# Substitutions in a nanobody designed against an acyl carrier protein

The target is an acyl carrier protein from unclassified Candidatus Omnitrophota, possibly a single domain of it.

Target sequence: MAVEQKVKEVLKKVLDIKESEIVPGAKLDESLGIDSTEMVEISVAIKKELGIPLKDNELKKSHSFNEIVAIIASKKPTGSSSHGLGCGCGH

Starting nanobody, numbered sequentially along the chain: QVQLQESGGGLVQAGGSLRLSCAASGRTFNIILMGWFRQAPGKEREFVAAVNWRDGTTYNADSVKGRFTISRDNAKNTVSLQMNSLKPEDTAVYYCAARVRDYVTGTRYYYWGQGTQVTVSS

Backbone model:
Amino acid sequence: MAVEQKVKEVLKKVLDIKESEIVPGAKLDESLGIDSTEMVEISVAIKKELGIPLKDNELKKSHSFNEIVAIIASKKPTGSSSHGLGCGCGH
Amino acid sequence: QVQLQESGGGLVQAGGSLRLSCAASGRTFNIILMGWFRQAPGKEREFVAAVNWRDGTTYNADSVKGRFTISRDNAKNTVSLQMNSLKPEDTAVYYCAARVRDYVTGTRYYYWGQGTQVTVSS
Repeated sequence: MAVEQKVKEVLKKVLDIKESEIVPGAKLDESLGIDSTEMVEISVAIKKELGIPLKDNELKKSHSFNEIVAIIASKKPTGSSSHGLGCGCGH
Repeated sequence: QVQLQESGGGLVQAGGSLRLSCAASGRTFNIILMGWFRQAPGKEREFVAAVNWRDGTTYNADSVKGRFTISRDNAKNTVSLQMNSLKPEDTAVYYCAARVRDYVTGTRYYYWGQGTQVTVSS
């Protein structure tokens, strides 16, 4: 399952919302009315469901869905783009 | 319209165990998540653990992972927090919380218990 779809599933189950309620470019707090407590729950759920390292304040309620997906995608271990100094793809 | 009642707090020595319980009453069919937060003196309230009410998925903060286990009793609308290998740093007031959906307004609310003191002595 792609990162985008996994994040959608987490939002749907943690917030009890439909996929159609997710506005990909809109800030989560403005479009979904989430608060800081909900953002903590979302972050913990993403960490568990996707098995990725996240720090407490990396994901913010002021992020959009698209921004969250981008942050998470930068953390997936691809390995194939490494050239010894540990940058993302093609730096 | 959800009431939460915590129980099971107290004084325990480091390395010991406690089990907290939280019973929900009222309009409990709309619970989305139920779990625990804690607040130590002079610190902000922090997330501890929660369970998704629909599918039973559990979540833990990193600070308690492997030591605390949240569980749900489906028949009794209760959650329990088994706290093992307790450390002085776990000393706090533990609050039960439930996130509830109001399907008439579409709004999500947190309901909070009154808190139960956990004190871990060294």

All structures and binding changes described here are computational predictions, not experimental observations.

## 1. R54S, Y59R and Y110W

In the nanobody's CDR2, Arg54 forms a salt bridge with target Asp16, while Tyr59 rests against target Val44, Ala45 and Lys48. CDR3 Tyr110 meets target Thr37 and hydrogen-bonds to Glu41. With all three replaced, the mutant is expected to be a far weaker binder. It cannot be placed reliably on the target, and no single substitution can be blamed.

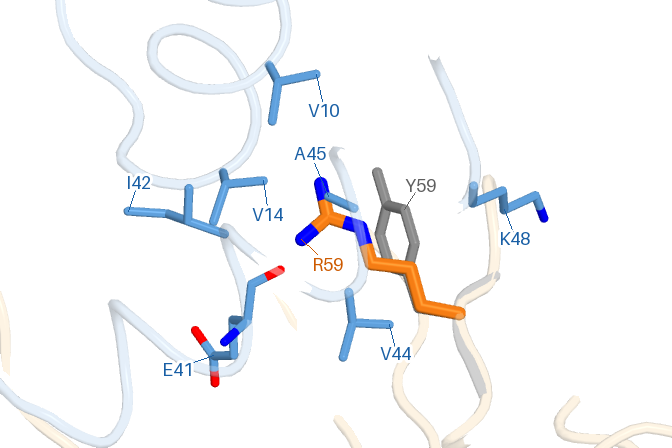
Y59R overlaid on the earlier pose near target Val44, Ala45 and Lys48, with the old side chain gray, the new one orange and target residues blue. Throughout, dashed lines are the polar contacts of just the one model drawn; the discussion ignores those that don't recur across predictions.

## 2. D55Y, T57Y and R101K

CDR2 residues Asp55 and Thr57 both bond to target Lys13, and Thr57 also touches Lys48. CDR3 Arg101 hydrogen-bonds to the target backbone at Leu15 and Asp16. The calculation strongly disfavors this combination. Its binding geometry is too uncertain to interpret, and the starting design remains the running best.

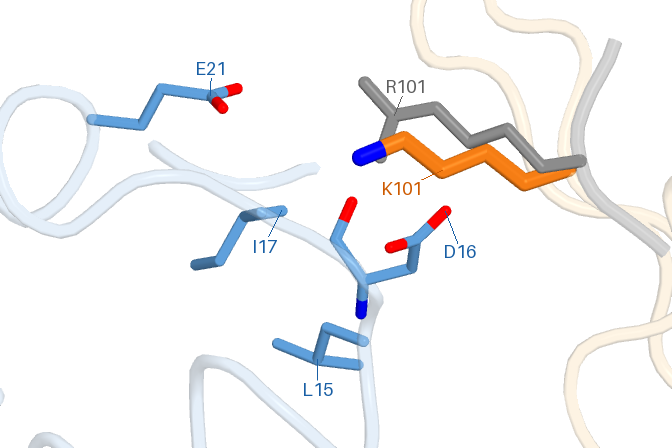
R101K overlaid on the earlier pose near target Leu15, Asp16 and Glu21.

## 3. L33S

Leu33 in CDR1 lies against target Val14. Shrinking it to serine is predicted to boost binding greatly, and this mutant becomes the running best. Ser33 only grazes target Glu41, but the nanobody's Arg99 now reaches Val14, and its Arg108 and Tyr110 press against target Glu38. Removing bulk probably lets CDR3 settle closer.

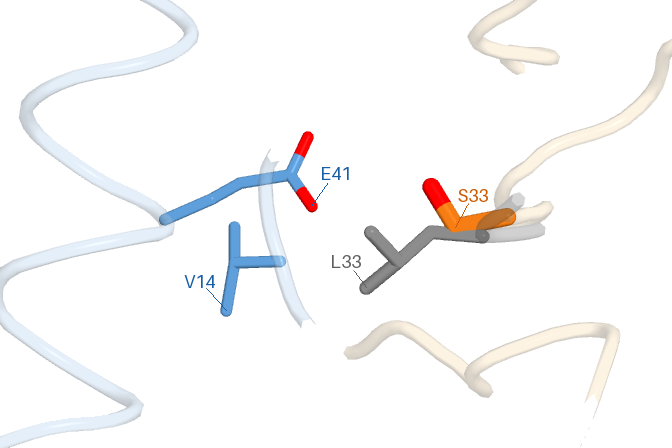
L33S beside target Val14 and Glu41.

## 4. D55N

Asparagine keeps the shape of the nanobody's Asp55 but lacks the charge that pairs with target Lys13. The modelled interaction gets much weaker. Asn55 hardly reaches the lysine, and neighboring Thr57 loses its own hydrogen bond to it. In this setting, the salt bridge seems to steady CDR2.

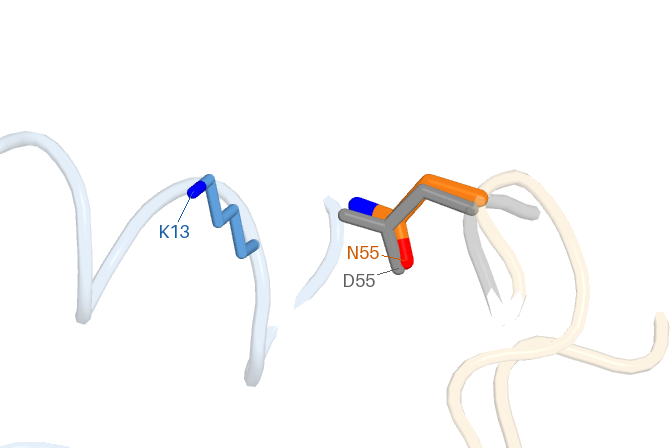
D55N beside target Lys13.

## 5. Y59H

CDR2 Tyr59, which covers target Ala45 and Lys48, becomes histidine. This is predicted to diminish binding sharply. His59 keeps those neighbors and adds Val44, so local contacts do not explain the result. The smaller, more polar ring may suit this surface less well, and the nanobody's Arg101 also loses a salt bridge with target Asp16.

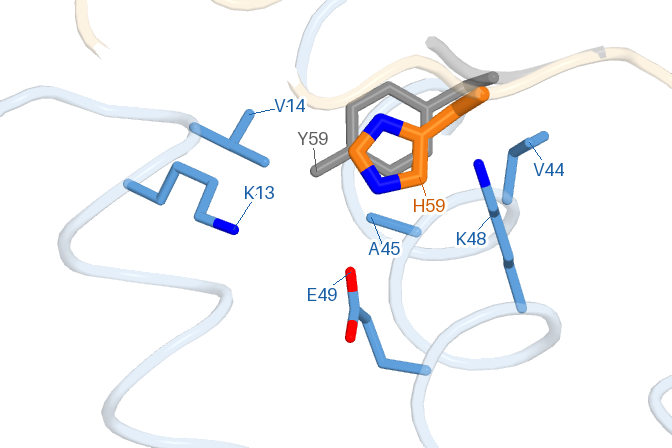
Y59H near target Val44, Ala45 and Lys48.

## 6. T57Y

Tyrosine, this time alone, replaces CDR2 Thr57, which hydrogen-bonds to target Lys13. The mutant is expected to be a stronger binder and is carried forward. Tyr57 lies along target Lys13, Lys48 and Glu49 and hydrogen-bonds to Glu49, while the nanobody's Tyr59 gains contact with Val14 and a hydrogen bond to Glu41. The long ring apparently bridges helical surfaces that threonine cannot span.

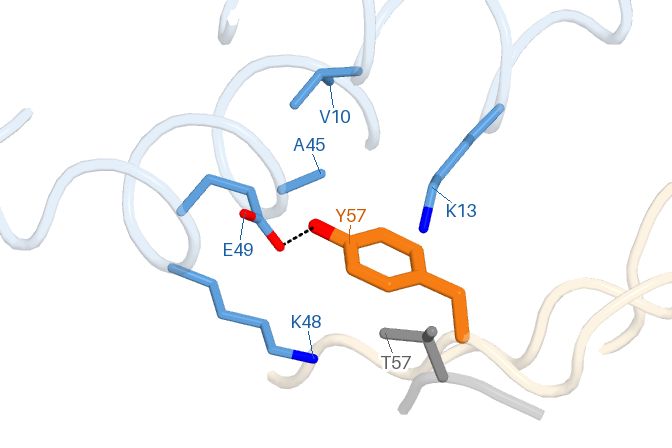
T57Y among target Lys13, Lys48 and Glu49.

## 7. D55E, R99K and Y110F

The nanobody's Asp55 pairs with target Lys13, its Arg99 touches Val14 and pairs with Glu38 and Glu41, and its Tyr110 hydrogen-bonds to Glu41. Predicted binding is essentially unchanged by these conservative substitutions, so the running best stands. Lys99 preserves the salt bridges, Phe110 lies against target Thr37 and Glu38 without a hydrogen bond, and Glu55 only brushes Lys13. The lost bonds may be dispensable here, although opposing effects could cancel.

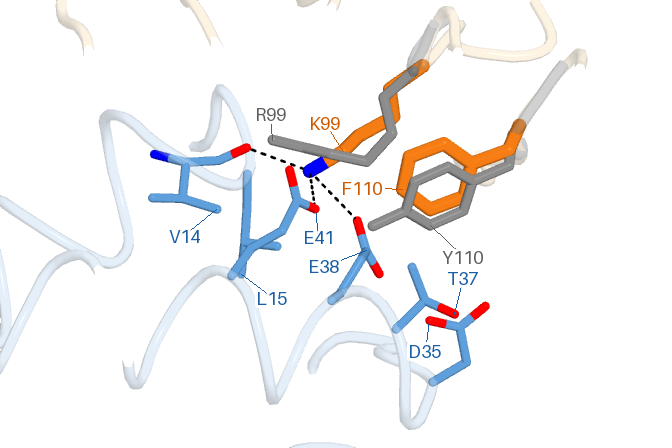
R99K and Y110F near target Val14, Thr37, Glu38 and Glu41.

## 8. S33F

CDR1 Ser33, in marginal contact with target Glu41, becomes phenylalanine. The substitution is heavily disfavored by the calculation. Phe33 reaches target Val14, as leucine did, but the nanobody's Tyr59 loses its hold on Val14 and Glu41. Both larger residues fare worse than serine, suggesting that bulk here obstructs more useful contacts.

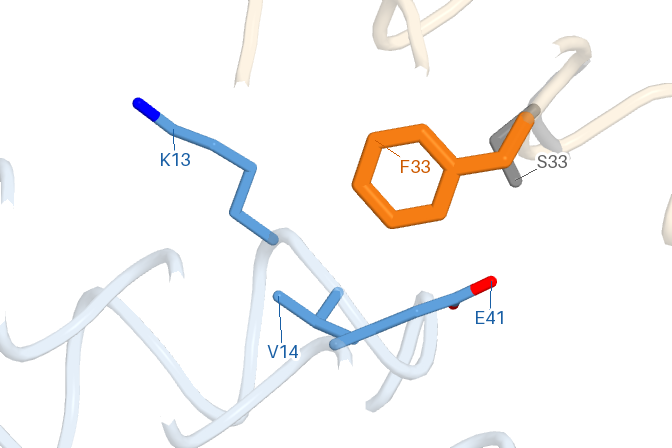
S33F near target Val14 and Glu41.

## 9. R108S

CDR3 Arg108 touches target Leu15, hydrogen-bonds to the Leu32 backbone and forms a salt bridge with Glu38. With serine in its place, the modelled interaction gets weaker. Ser108 offers only a hydrogen bond to Glu38, and probably lacks the reach and charge to engage this partly hydrophobic, partly acidic site.

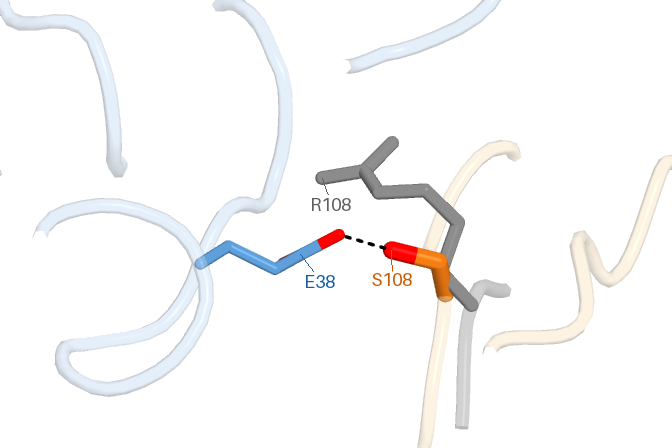
R108S beside target Glu38, with the previous nanobody overlaid on the new pose.

## 10. N52G, D55N and Y110L

In CDR2, Asn52 skims target Lys13 and Asp55 pairs with it. CDR3 Tyr110 contacts target Thr37, Glu38 and Glu41. Together, the substitutions are predicted to boost binding, and all three enter the running best.

Gly52 makes no lasting contact, Asn55 hydrogen-bonds to the Lys13 backbone, and Leu110 retains Thr37. The nanobody's Tyr57 gains target Val14 and Ala45, and its Arg99 pairs with Asp35. No substitution can be credited individually. Since D55N was costly alone, its effect probably depends on the surrounding residues, which now include Gly52 and Tyr57.

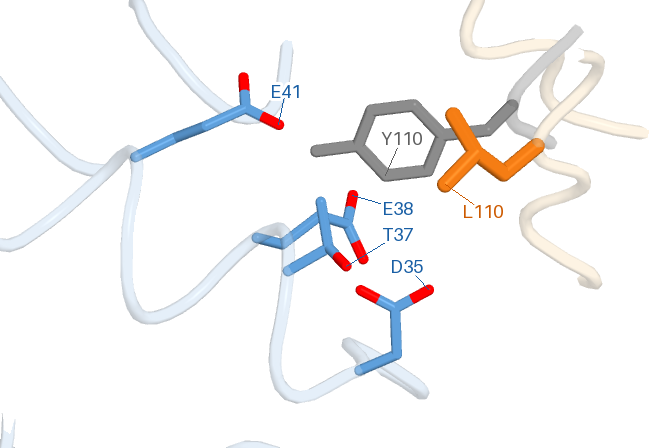
Y110L near target Asp35, Thr37, Glu38 and Glu41.

## 11. Y57L

CDR2 Tyr57 now spans target Lys13, Val14, Ala45 and Glu49, with a hydrogen bond to Glu49. The leucine mutant is expected to be a much weaker binder. Leu57 retains only Lys13, and the nanobody's Tyr59 loses its hydrogen bond to target Glu41. Hydrophobicity alone seems insufficient at this position.

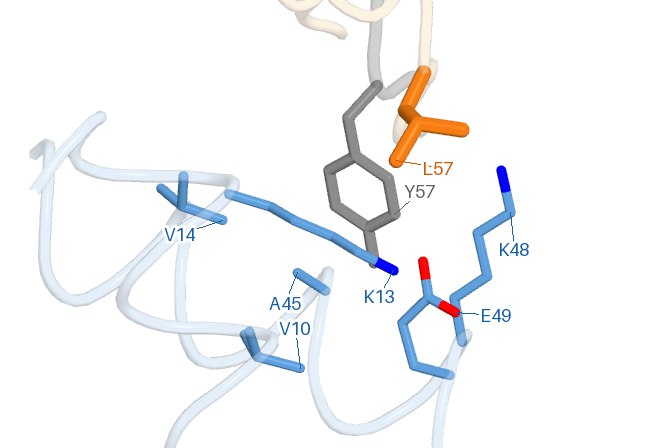
Y57L near target Lys13, Val14, Ala45 and Glu49.

## 12. Y57F

Phenylalanine keeps the ring of the nanobody's Tyr57 but omits the hydroxyl that bonds to target Glu49. The calculation disfavors it, though less severely than leucine. Phe57 preserves the ring's contacts without the hydrogen bond. Some CDR3 contacts also shift, but the comparison suggests that both ring and hydroxyl contribute.

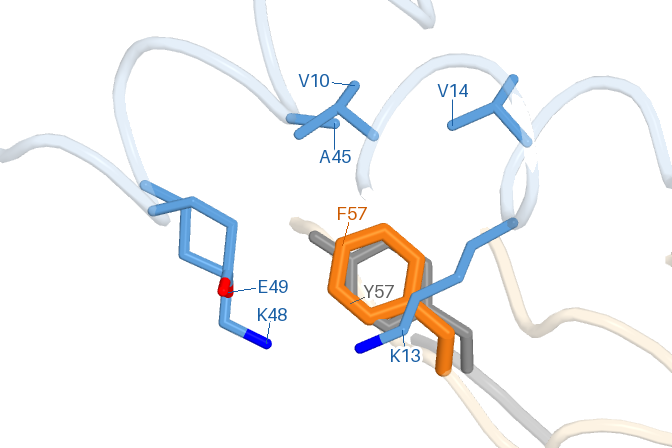
Y57F among target Lys13, Val14, Ala45 and Glu49.

## 13. R99Y

CDR3 Arg99 forms salt bridges with target Asp35 and Glu38. Exchanging it for tyrosine is predicted to diminish binding. Tyr99 fits against target Asp35, Thr37 and Glu38, hydrogen-bonding to Asp35 and the Glu38 backbone. These neutral contacts apparently cannot replace a positive charge, which lysine retained in the seventh mutant.

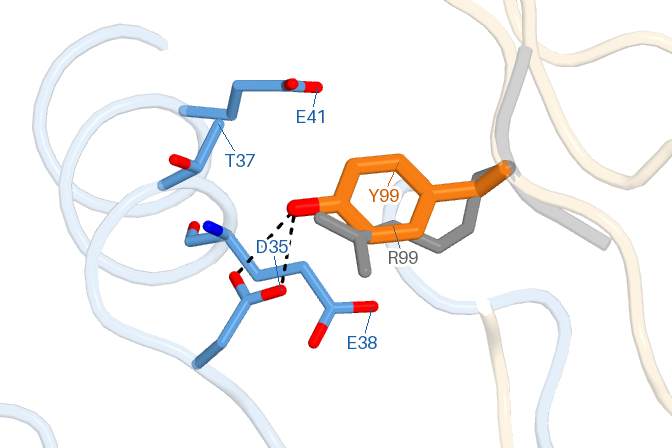
R99Y near target Asp35, Thr37 and Glu38.

## 14. Y57I

Branched isoleucine replaces the nanobody's Tyr57, which stretches from target Lys13 and Val14 to Ala45 and Glu49. The modelled interaction becomes far weaker. Ile57 makes only glancing contact with target Lys13, Lys48 and Glu49, and neighboring Tyr59 again loses target Glu41. Like leucine, it is probably too short and lacks a flat face.

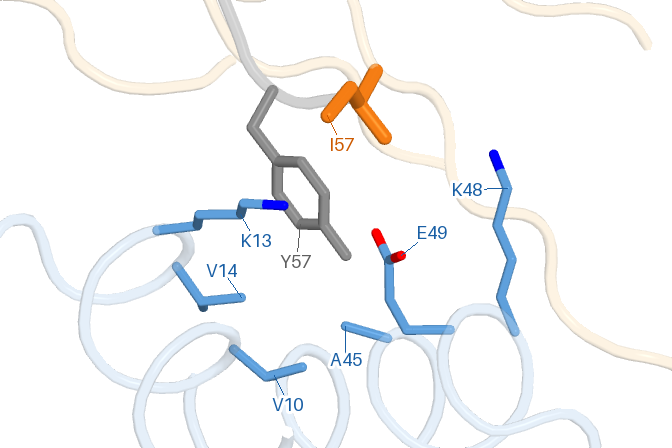
Y57I near target Lys13, Lys48 and Glu49.

## 15. Y59G

CDR2 Tyr59 covers target Val14, Val44 and Ala45 and hydrogen-bonds to Glu41. Removing its side chain is predicted to diminish binding greatly. Gly59 scarcely meets Val44, presumably leaving the hydrophobic patch poorly covered. Together with the histidine result, this points to a need for a large ring with a well-placed hydroxyl.

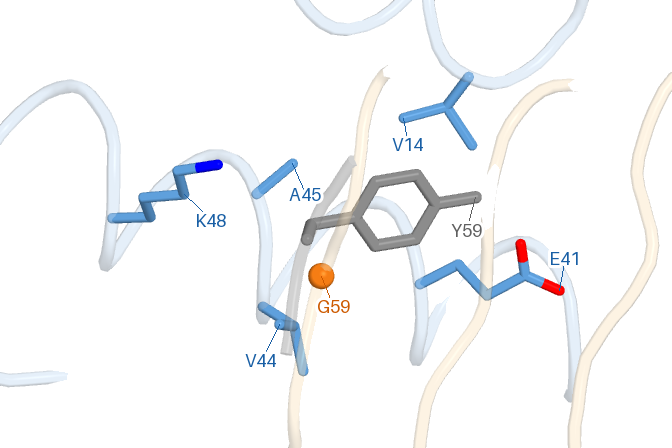
Y59G near target Val14, Glu41, Val44 and Ala45.

## 16. Y57T

Returning the nanobody's Tyr57 to threonine removes the ring that meets target Lys13, Val14, Ala45 and Glu49. This reversion is strongly disfavored by the calculation. Thr57 just brushes target Lys48 and Glu49, and the bond between nanobody Tyr59 and target Glu41 disappears, as with leucine and isoleucine. An aromatic residue at 57 therefore seems to help position Tyr59.

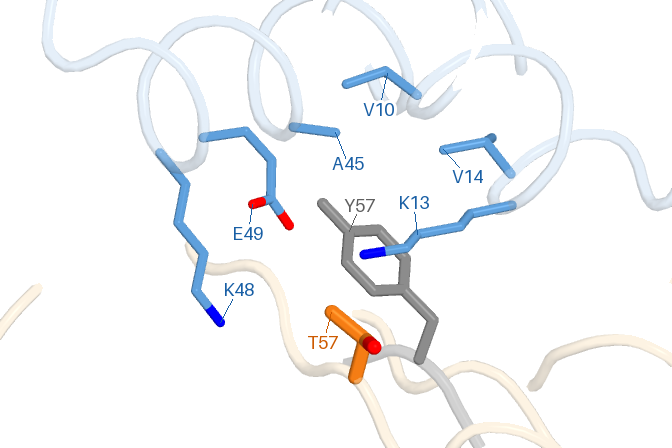
Y57T near target Lys48 and Glu49.

## 17. I32W

CDR1 Ile32 rests against Asp16 in a target loop. With tryptophan here, the nanobody is expected to be a far weaker binder. Trp32 extends to target Val14 and Leu15, but CDR3 Arg108 fits less closely against target Glu38, and Leu110 loses Thr37. As at position 33, added bulk may displace more valuable contacts.

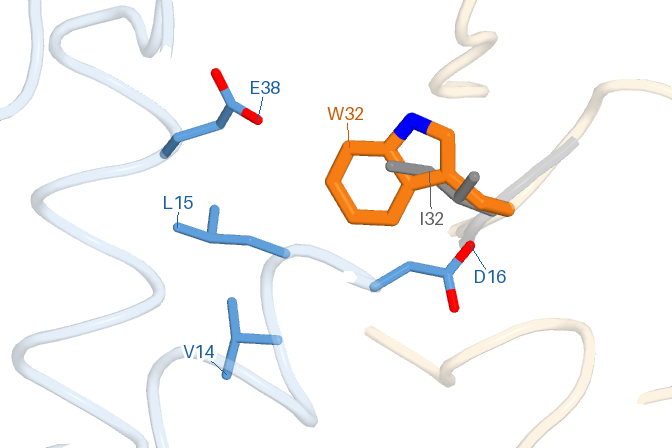
I32W near target Val14, Leu15, Asp16 and Glu38.

## 18. R108F

CDR3 Arg108 lies along target Leu15 and Ile34, hydrogen-bonds to the Leu15 backbone and pairs with Glu38. The modelled interaction gets weaker with phenylalanine. Phe108 keeps the hydrophobic contacts but neither polar bond, and the nanobody's Arg99 loses its salt bridge with target Asp35. Serine and phenylalanine each seem to supply only part of what arginine offers.

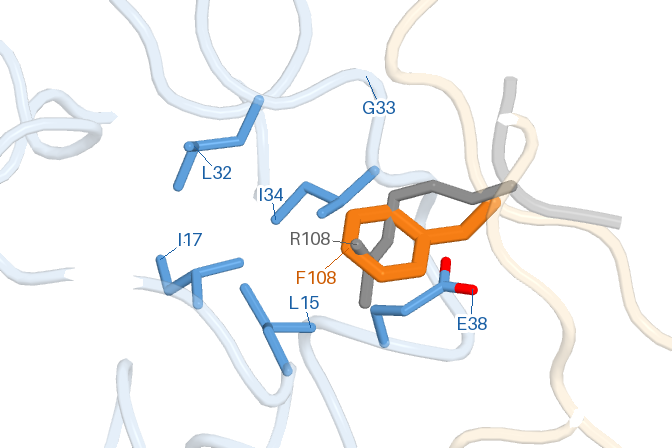
R108F near target Leu15, Ile34 and Glu38.

## 19. I32E, Y57R and Y59R

Charged residues replace the nanobody's Ile32, beside target Asp16, and its Tyr57 and Tyr59, which cover target Val14 and Ala45. The combination is predicted to diminish binding drastically. No dependable arrangement of the complex emerges. Losing both rings and placing glutamate near an aspartate are plausible causes, but their effects cannot be separated.

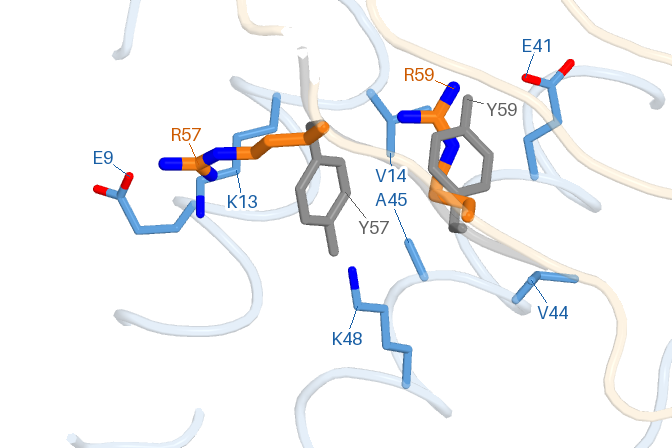
Y57R and Y59R overlaid on the earlier pose near target Lys13, Val14, Glu41 and Ala45.

## The resulting design and the target's preferences

The best design overall is the tenth mutant, carrying L33S, N52G, D55N, T57Y and Y110L. Its interface is predicted with confidence, and it is expected to be a far stronger binder than the starting nanobody.

Final sequence: QVQLQESGGGLVQAGGSLRLSCAASGRTFNIISMGWFRQAPGKEREFVAAVGWRNGYTYNADSVKGRFTISRDNAKNTVSLQMNSLKPEDTAVYYCAARVRDYVTGTRYLYWGQGTQVTVSS

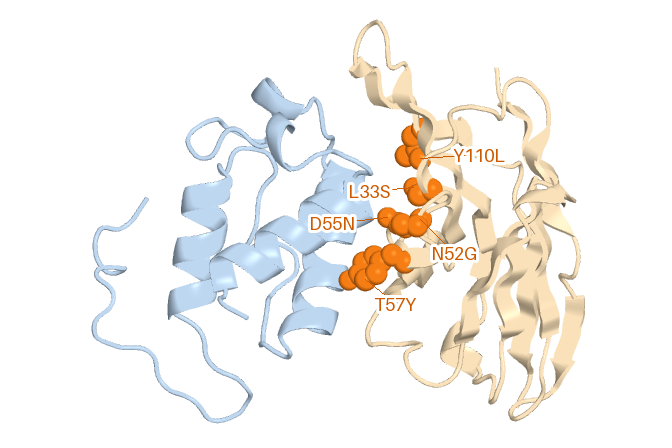
The final complex, with the target pale blue, the nanobody pale orange and side chains that differ from the start shown as orange spheres.

The predictions favor tyrosines at nanobody positions 57 and 59. Their rings cover the helical surface around target Val14, Val44 and Ala45, and their hydroxyls reach Glu49 and Glu41, respectively. In CDR3, they favor positive charge at 99, facing target Asp35 and Glu38, and arginine at 108, which combines a salt bridge to Glu38 with contact along Leu15 and Ile34.

Position 33 does best small, and position 32 does better with isoleucine than tryptophan. Gly52, Asn55 and Leu110 are supported only as a set. The nanobody's framework residues Phe37, Phe47 and Asp62 also meet the target, and its Arg54 and Arg101 pair with target Asp16 and Glu21, but none was varied alone.

The calculations argue against bulk at 32 or 33, non-aromatic residues at 57, smaller residues at 59, neutral residues at 99 or 108, and removing the charge at 55 while Asn52 and Thr57 remain.